# Antibody Fv design against a Bacillales DUF1832 protein

The target is a DUF1832 domain-containing protein from Bacillales.

Target sequence: MSNRRMNLSEEGKKILDLIVEILEVERPMAVKVALAKGISVSNGPVLETFSNSKNKWTIPDNIIKDKEYLLFKHLILNEVQKPLDEEHLHQHMLLFIEKGLHTLKHEYEGKTSLEDFRLSIL

Starting Fv, numbered sequentially along each chain: VH: QVQLQQSGAELSKPGASVKMSCKASGYTFTTDAMHWIKQRPGQGLEWIGYINPRSGDTEYNQNFKDKATLTADKSSSTAYMELSSLTSEDSAVYYCARPDFGGGYWGQGTTLTVSS VL: DIQLTQSPSSLAVSAGDNVTMSCKSSQSLLNDDLGINLLAWYQQKPGQSPKLLIYWAIFQFSGVPDRFTGSGSGTDFTLTISRVQVEDLAIYYCHQLLSPFTFGGGTKLEIK

Modelled complex:
């Protein structure tokens, strides 16, 4: 059974690369930070879409593994208040990642130093 | 418990302007766009536009570009819509809603009556 | 602009009936990257603001009774209400989620 691929928008990918640089982390960690942020600032499912861009980037299938996957799955199911199969879970997860990326960019732009930003996301 | 509280009913004359408000609570105001929707009596729903409260960026339905001006005040968690050059066609209930790629939460509506 | 055509414009049923109503889009609402349909269903009871029932064509919003179900993909969408209740008296709108956003003309549900 193949999982649905999660394709970040062009803007989402630009923000992801910015976060990777700012936090000095590997891309898998930046995606997980974004996912956690998106879930934490949401009140239910993310209903905003982040444009039909031509230049999308596919999030690797194994970026969130094992215990982390179970944790994020439970957090997402709590946010949307319904059971989801794997395909539907990934559809919701992608939009949480997108929202988290935009939120982190906004928080970065509001800080006077890199250290202040790093501390605010901890 | 997201809540959107809109300002009270307005009675205006043709040619005037009116500014109505939508105060948000129960969430972080800057994380979601705020949409505005018009509903004339006995008619359907018409999207006016949205504002991103963080950046102030707006997008308008072409039919409202010369009619509506959307603003937001981050410090009070309040979105505003100003309608200019009022005519009887502007008499309607106006809703704010967030988020609206599906419109999960709506205000109670502000009724505007434009009469001579 | 994407036009949404709802049918029927009105219908009257008895409590306990099952009802369906249609929303047809002038172009596909399927987002290929996400694998979701960018369509929502709203209920507006008399004197109230609209309330979200269904998002992405098939997902019930939080707190919505299970008797409300959405189906369809691409250009053809259906809202089904099982065992209609008196409090379901409302106008039902479909709404598409691509800018510029548009609404269908509505389907008025009356209880005989």
């Amino acid at each position: 059974m193949s999982n649905r691929r999660m394709n970040l928008s062009e803007e989402g990918k630009k923000i992801l690369d910015l976060i990777v640089e700012i936090l000095e982390v590997e891309r898998p960690m930046a995606v997980k930070v974004a996912l956690a942020k998106g879930i934490s600032v949401s009140n239910g499912p993310v209903l905003e879409t982040f444009s039909n861009s031509k230049n999308k980037w596919t999030i690797p299938d194994n970026i969130i593994k094992d215990k982390e996957y179970l944790l994020f799955k439970h957090l997402i199911l709590n946010e949307v208040q319904k059971p989801l199969d794997e395909e539907h879970l990934h559809q919701h997860m992608l939009l949480f990642i997108e929202k988290g990326l935009h939120t982190l960019k906004h928080e970065y732009e509001g800080k006077t130093s890199l250290e202040d930003f790093r501390l605010s996301i901890l | 418990q997201v809540q959107l509280q809109q300002s009270g009913a307005e009675l205006s004359k043709p040619g005037a302007s009116v500014k109505m408000s939508c105060k948000a609570s129960g969430y972080t105001f800057t994380t979601d766009a705020m949409h505005w929707i018009k509903q004339r009596p006995g008619q359907g729903l018409e999207w006016i536009g949205y504002i991103n409260p963080r950046s102030g960026d707006t997008e308008y339905n072409q039919n409202f570009k010369d009619k509506a001006t959307l603003t937001a005040d981050k410090s009070s968690s309040t979105a505003y819509m100003e309608l200019s050059s009022l005519t009887s066609e502007d008499s309607a209930v106006y809703y704010c809603a967030r988020p609206d790629f599906g419109g999960g939460y709506w205000g109670q509506g502000t009724t505007l009556t434009v009469s001579s | 602009d994407i036009q949404l055509t709802q049918s029927p414009s009105s219908l009257a049923v008895s409590a306990g009936d099952n009802v369906t109503m249609s929303c047809k889009s002038s172009q596909s609402l399927l987002n290929d990257d996400l694998g979701i349909n960018l369509l929502a269903w709203y209920q507006q009871k008399p004197g109230q603001s609209p309330k979200l029932l269904i998002y992405w064509a098939i997902f019930q919003f939080s707190g919505v009774p299970d008797r409300f179900t959405g189906s369809g993909s691409g250009t053809d969408f259906t809202l089904t209400i099982s065992r209609v209740q008196v409090e379901d008296l409302a106008i039902y709108y479909c709404h598409q989620l691509l800018s510029p956003f548009t609404f269908g003309g509505g389907t008025k549900l009356e209880i005989k």

Every structure here, and every judgment that binding rises, falls or holds, is computed rather than measured.

## Mutant 1

Per the model, binding after heavy-chain R98K and light-chain D33W falls far below that of the starting design, which remains the incumbent. Heavy-chain Arg98 only grazes target Asn43, while light-chain Asp33 forms a salt bridge with target Lys56. The mutant cannot be placed reliably on the target, so contacts do not reveal which replacement does the damage.

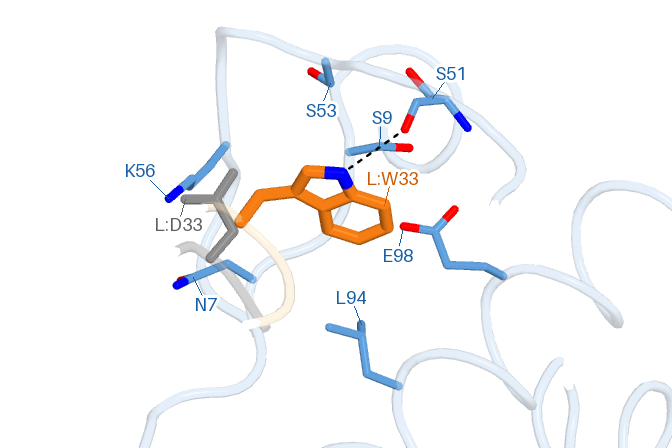
Light-chain D33W near target Asn7, Ser9 and Lys56, with the old side chain gray, the new one orange and target residues blue. Throughout, dashed lines are the polar contacts of just the one model drawn; the text counts only contacts that most of the models share.

## Mutant 2

The mutant with heavy-chain F101L and light-chain W56D is predicted to perform far worse than the incumbent. Light-chain Trp56 lies against target Gln91, His92 and Leu95. The mutant binds in a different orientation, its Asp56 pairing with target Lys82 and its Leu101 meeting target Pro45 and Leu47. A small, charged side chain probably cannot stand in for the broad indole ring.

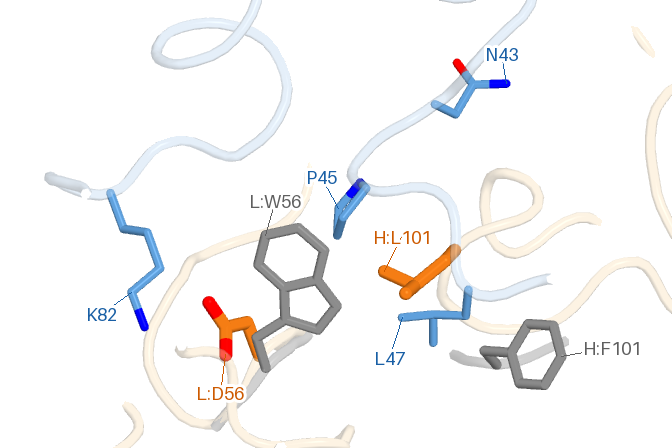
Heavy-chain F101L and light-chain W56D near target Pro45, Leu47 and Lys82, with the old binder laid onto the new pose.

## Mutant 3

The predicted consequence of light-chain Y55E and F59W is greatly weakened binding. Light-chain Tyr55, a framework residue, rests on target Pro45, Leu47 and His92 and hydrogen-bonds to Lys82 and His92. Light-chain Phe59 covers target Lys82, Leu84, His88 and His92. The mutant Fv repositions, leaving its Glu55 without a steady partner and its Trp59 against target Gln81. Glutamate plausibly suits the tyrosine's partly nonpolar site poorly.

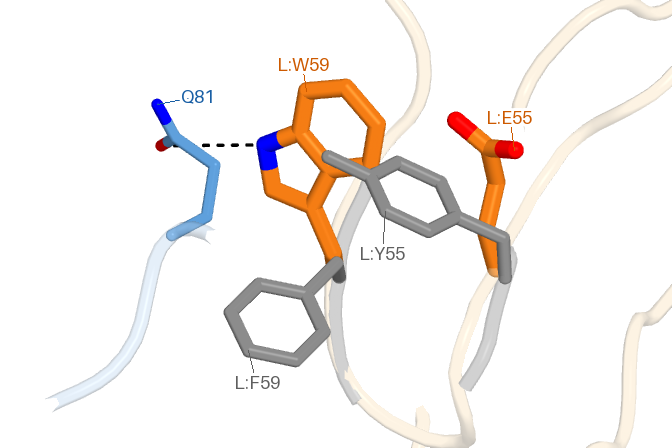
Light-chain Y55E and F59W with target Gln81, the old binder laid onto the new pose.

## Mutant 4

Light-chain L34Y gives a better predicted binder and becomes the incumbent. In CDR-L1, Leu34 touches target Leu94 and Leu95 and makes a backbone hydrogen bond to Gln91. The tyrosine keeps both leucine contacts, reaches target Glu98, and hydrogen-bonds to that residue and the Phe50 backbone. The gain likely comes from a ring that preserves nonpolar contact while carrying a hydroxyl out to polar partners.

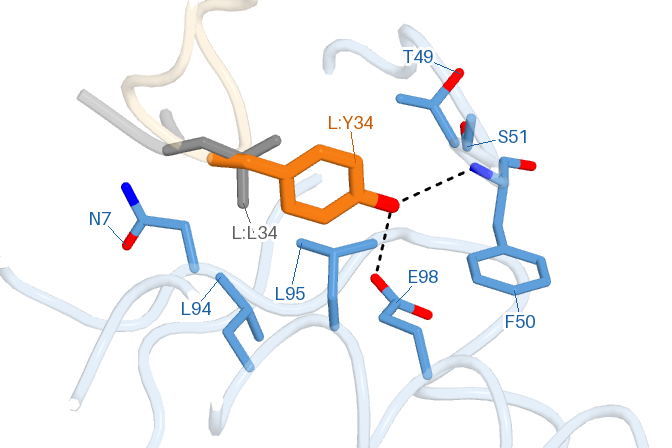
Light-chain L34Y among target Phe50, Leu94, Leu95 and Glu98.

## Mutant 5

The binder bearing heavy-chain T31R and light-chain Y55K is expected to engage the target far less tightly than the incumbent does. Heavy-chain Thr31 makes a backbone hydrogen bond to target Lys99, and light-chain Tyr55 sits on target Pro45, Leu47 and His92. No dependable arrangement emerges for the mutant, so losing the ring is only a suspected cause.

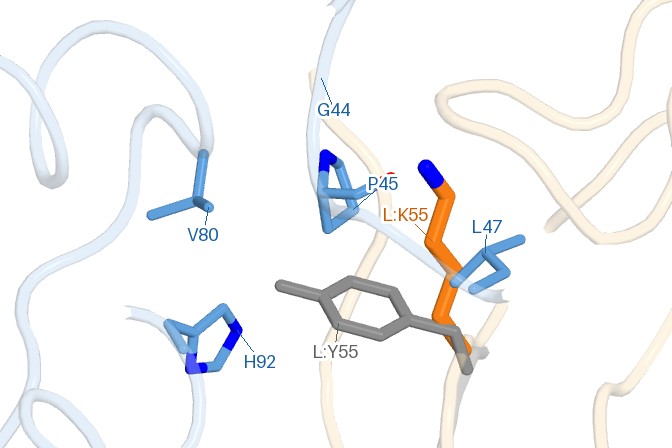
Light-chain Y55K laid onto the earlier design's pose, near target Pro45, Leu47 and His92.

## Mutant 6

For heavy-chain Y105L with light-chain W56M, the model reports impaired binding. Heavy-chain Tyr105 touches target Asn43 and hydrogen-bonds to its backbone; leucine holds no lasting contact, and heavy-chain Val2 also leaves that asparagine. Light-chain Met56 keeps target Leu95 but gives up Gln91 and His92. Either lost aromatic ring could account for the decline.

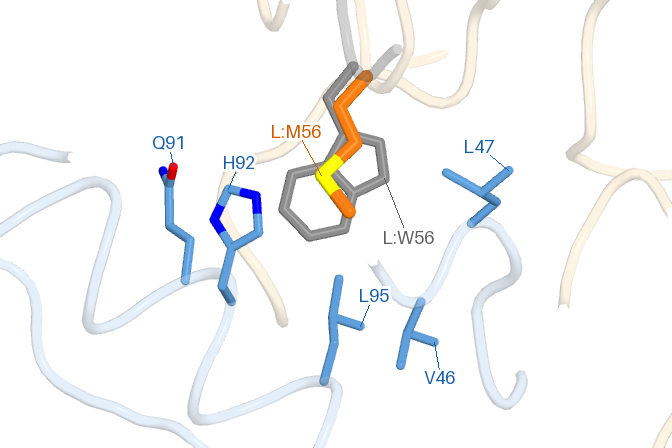
Light-chain W56M beside target Gln91, His92 and Leu95.

## Mutant 7

With light-chain Y55F and F59D, modelled binding moves sharply downward from the incumbent's. Light-chain Phe55 retains the ring contacts but cannot hydrogen-bond to target His92. Light-chain Asp59 trades contact with target Leu84, His88 and His92 for a salt bridge to Lys82. Elsewhere, heavy-chain Asp100 approaches the like-charged target Glu48. The new salt bridge apparently fails to offset these costs.

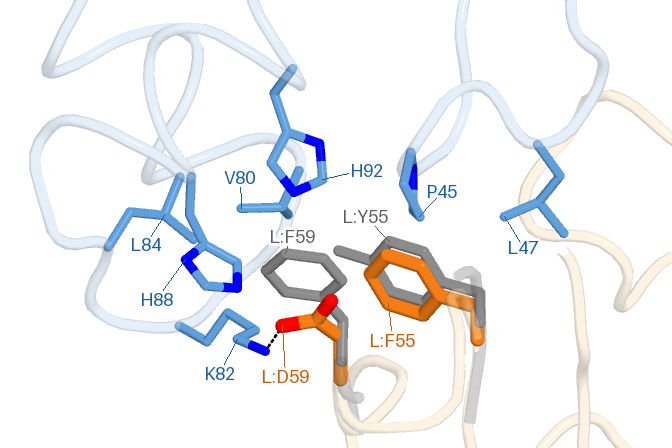
Light-chain Y55F and F59D near target Leu47, Lys82, His88 and His92.

## Mutant 8

The mutant with heavy-chain R54Y and light-chain D33I is predicted to outperform the incumbent, and both replacements are carried forward. Heavy-chain Tyr54 keeps the arginine's contact with target His106 and adds a hydrogen bond to its backbone. Light-chain Ile33 surrenders the salt bridge to target Lys56 but nestles against Asn7, Leu8, Ser9 and Lys56, with a backbone hydrogen bond to Asn7. Broader packing may be worth more than the ion pair, though neither replacement is tested alone.

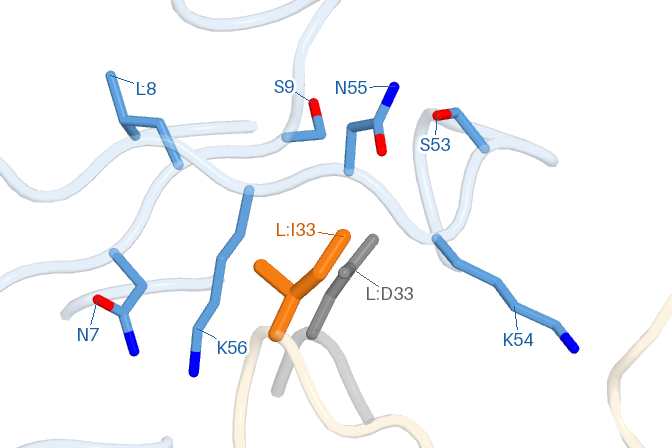
Light-chain D33I beside target Asn7, Leu8, Ser9 and Lys56.

## Mutant 9

The computed consequence of light-chain G35N and Y55T is much weaker binding than the incumbent's. Light-chain Asn35 preserves the glycine's backbone hydrogen bond to target Gln91. Light-chain Thr55 reaches only target Leu47, abandoning Pro45 and His92, and light-chain Phe59 slips off target His88. Threonine seems too short to span this site.

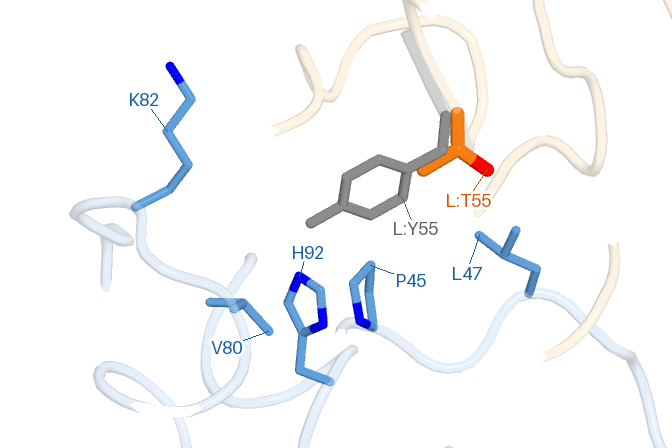
Light-chain Y55T near target Pro45, Leu47 and His92.

## Mutant 10

Light-chain G35S with Y55F makes a far worse predicted binder. The serine keeps the backbone bond to target Gln91, and the phenylalanine keeps the ring contacts. The hydrogen bond to target His92 disappears, as does a backbone bond between heavy-chain Asp100 and target Glu48. This suggests that the tyrosine hydroxyl matters, although replacing the flexible glycine may also strain CDR-L1, here and in mutant 9.

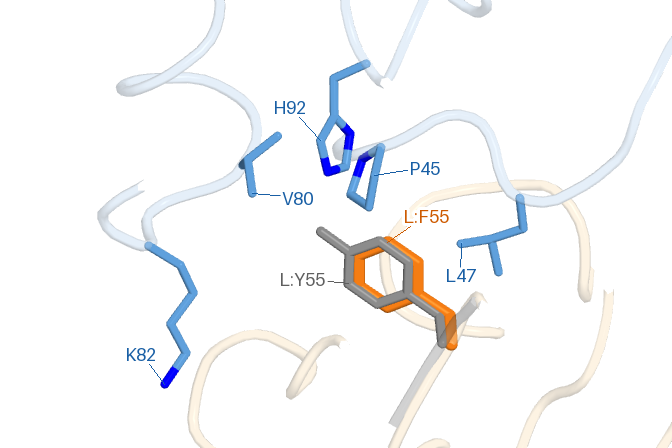
Light-chain Y55F beside target Pro45, Leu47 and His92.

## Mutant 11

The binder bearing light-chain Y34N and L97V is modelled as engaging the target less tightly than the incumbent does. Light-chain Asn34 merely brushes target Leu94 and Leu95 and loses the hydrogen bond to Glu98, while light-chain Ile33 leaves target Leu8. Light-chain position 97 makes marginal contact before and after, so the missing tyrosine is the likelier cause.

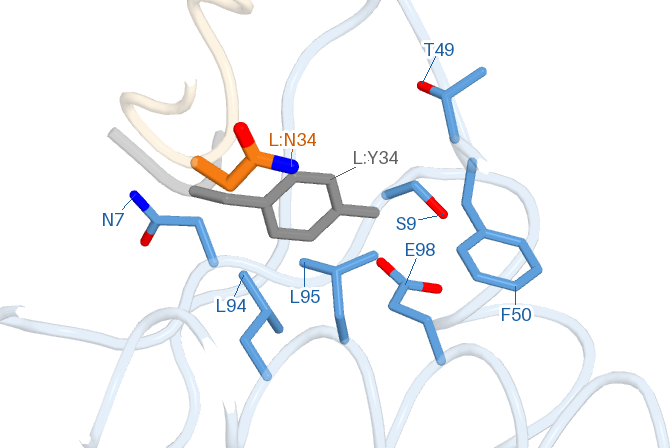
Light-chain Y34N near target Leu94, Leu95 and Glu98.

## Mutant 12

For heavy-chain N52R with light-chain F59L, the model reports improved binding, and this mutant becomes the incumbent. Heavy-chain position 52 shifts from skimming target His106 to skimming Phe50 and His102. Light-chain Leu59 retains target His88 but drops Leu84 and His92. Elsewhere, light-chain Leu97 gains target Leu47, while heavy-chain Thr31 and Phe101 lose contacts with target Lys99 and Glu48, respectively. These changes do not readily explain the improvement.

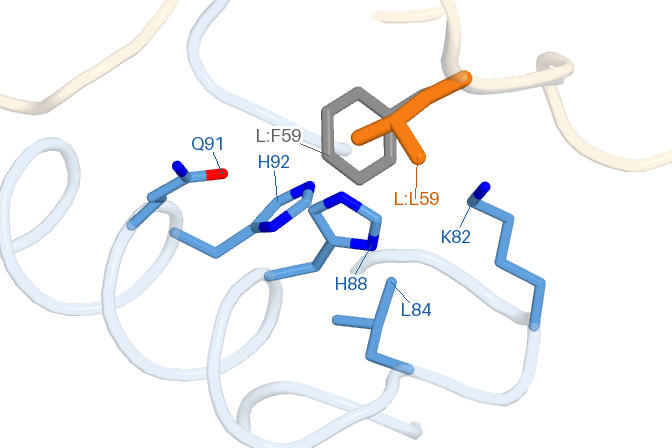
Light-chain F59L near target Leu84, His88 and His92.

## Mutant 13

Per the model, binding after heavy-chain T31V and light-chain F101I moves neither clearly up nor down, so the incumbent stays. Heavy-chain Val31 settles against target Phe50, His102 and Thr103, where threonine hardly reaches Thr103. Light-chain position 101 has no stable partner in either form. Added contact evidently need not improve predicted binding.

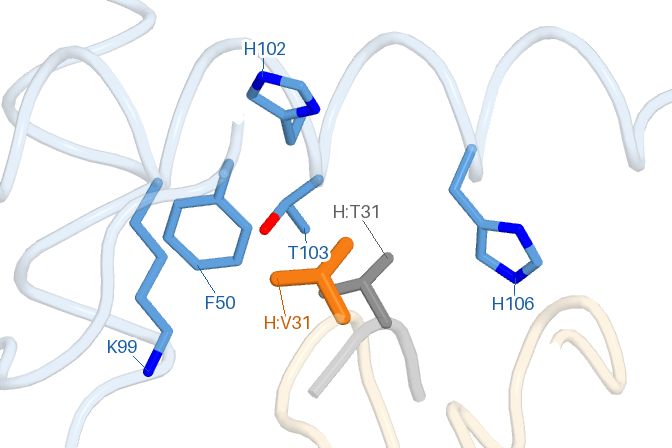
Heavy-chain T31V beside target Phe50, His102 and Thr103.

## Mutant 14

The mutant with light-chain S99Q and F101W is predicted to perform about on par with the incumbent and is not kept. Light-chain Gln99 maintains the backbone hydrogen bond to target Asn52, and light-chain Trp101 adds a hydrogen bond to target Glu48. Heavy-chain Asp100 leaves that glutamate for a salt bridge with target Lys99. The contacts do not explain why these attractive changes bring no clear gain.

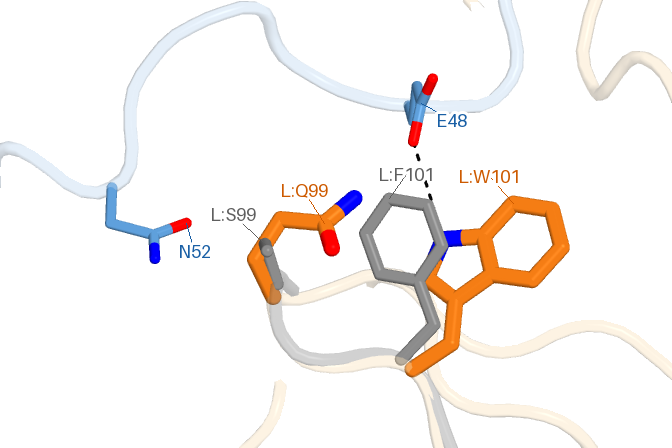
Light-chain S99Q and F101W with target Glu48 and Asn52.

## Mutant 15

The expected consequence of light-chain D32I and Y55E is severely weakened binding. Light-chain Asp32 has only a glancing contact with target Lys56, whereas light-chain Tyr55 engages target Pro45, Leu47, Lys82 and His92. The mutant yields no trustworthy complex, but glutamate in place of the tyrosine is the natural suspect, as in mutant 3.

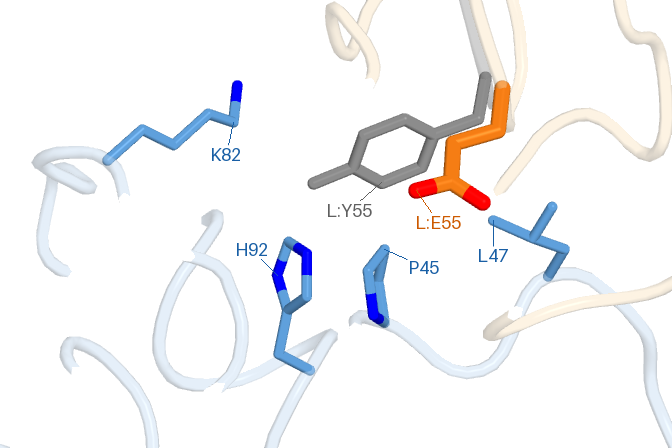
Light-chain Y55E laid onto the earlier design's pose, near target Pro45, Leu47, Lys82 and His92.

## Mutant 16

Heavy-chain F101E with light-chain S99N brings essentially no change in predicted binding, and the incumbent stands. Heavy-chain Glu101 exchanges the phenylalanine's contact with target Asn43 for a salt bridge to Lys99, but heavy-chain Arg98 now lies near that same positive charge. Light-chain Asn99 loses the backbone bond to target Asn52. Gains and losses may roughly cancel.

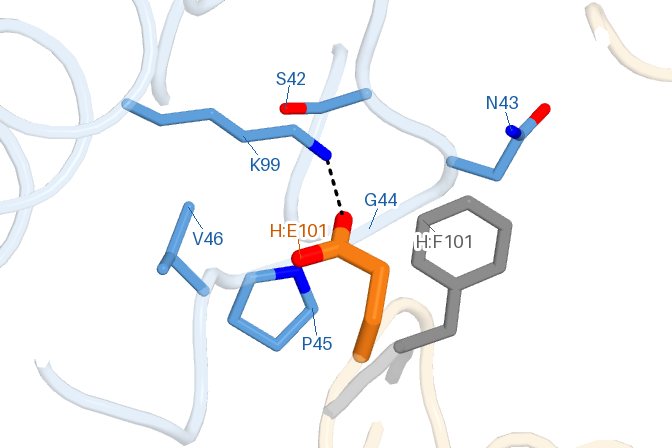
Heavy-chain F101E near target Asn43, Pro45 and Lys99.

## Mutant 17

The binder bearing light-chain W56A is predicted to hold the target less tightly than the incumbent does. Light-chain Trp56 covers target Gln91, His92 and Leu95 and hydrogen-bonds to the Leu47 backbone. Alanine sustains none of this, and light-chain Tyr55 also loses target Lys82. This lone replacement shows that the tryptophan contributes, probably by bridging the target's helix and loop.

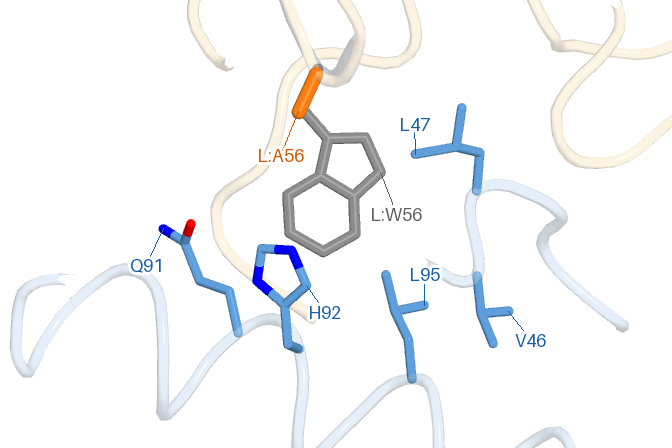
Light-chain W56A near target Leu47, Gln91, His92 and Leu95.

## The best design and what the predictions favor

Mutant 12 is the best design, with far better predicted binding than the start. It carries heavy-chain N52R and R54Y and light-chain D33I, L34Y and F59L.

Final sequence: VH: QVQLQQSGAELSKPGASVKMSCKASGYTFTTDAMHWIKQRPGQGLEWIGYIRPYSGDTEYNQNFKDKATLTADKSSSTAYMELSSLTSEDSAVYYCARPDFGGGYWGQGTTLTVSS VL: DIQLTQSPSSLAVSAGDNVTMSCKSSQSLLNDIYGINLLAWYQQKPGQSPKLLIYWAILQFSGVPDRFTGSGSGTDFTLTISRVQVEDLAIYYCHQLLSPFTFGGGTKLEIK

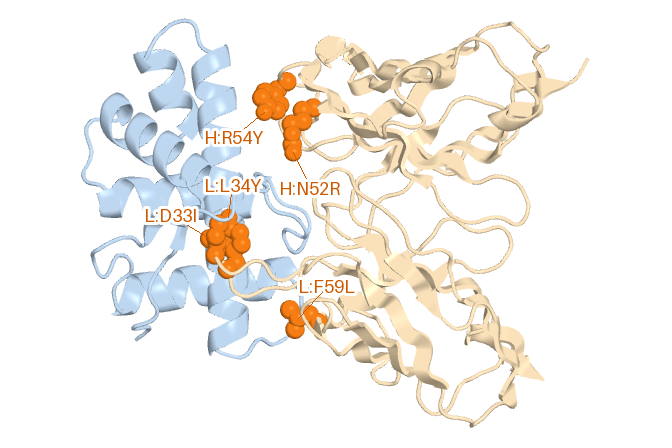
The final complex, with the target pale blue, the binder pale orange and side chains that differ from the start as orange spheres.

The predictions favor an interface built on three light-chain aromatics that both pack and hydrogen-bond. Tyr34 lies over target Leu94 and Leu95 and bonds to Glu98. Light-chain Trp56 links the target helix around His92 to the Leu47 backbone. Single replacements support both. Light-chain Tyr55 spans target Pro45, Leu47 and His92; every mutant that replaces it, even with phenylalanine, fares far worse, though each carries a second replacement.

Around this core, paired replacements support a branched nonpolar residue at light-chain 33, leucine at light-chain 59, and arginine and tyrosine at heavy-chain 52 and 54. Heavy-chain 31 and 101 and light-chain 99 and 101 tolerate the replacements in mutants 13, 14 and 16 without clear benefit. The predictions argue against shrinking or charging the three core aromatics, and against counting on a new salt bridge to make up for their lost contacts.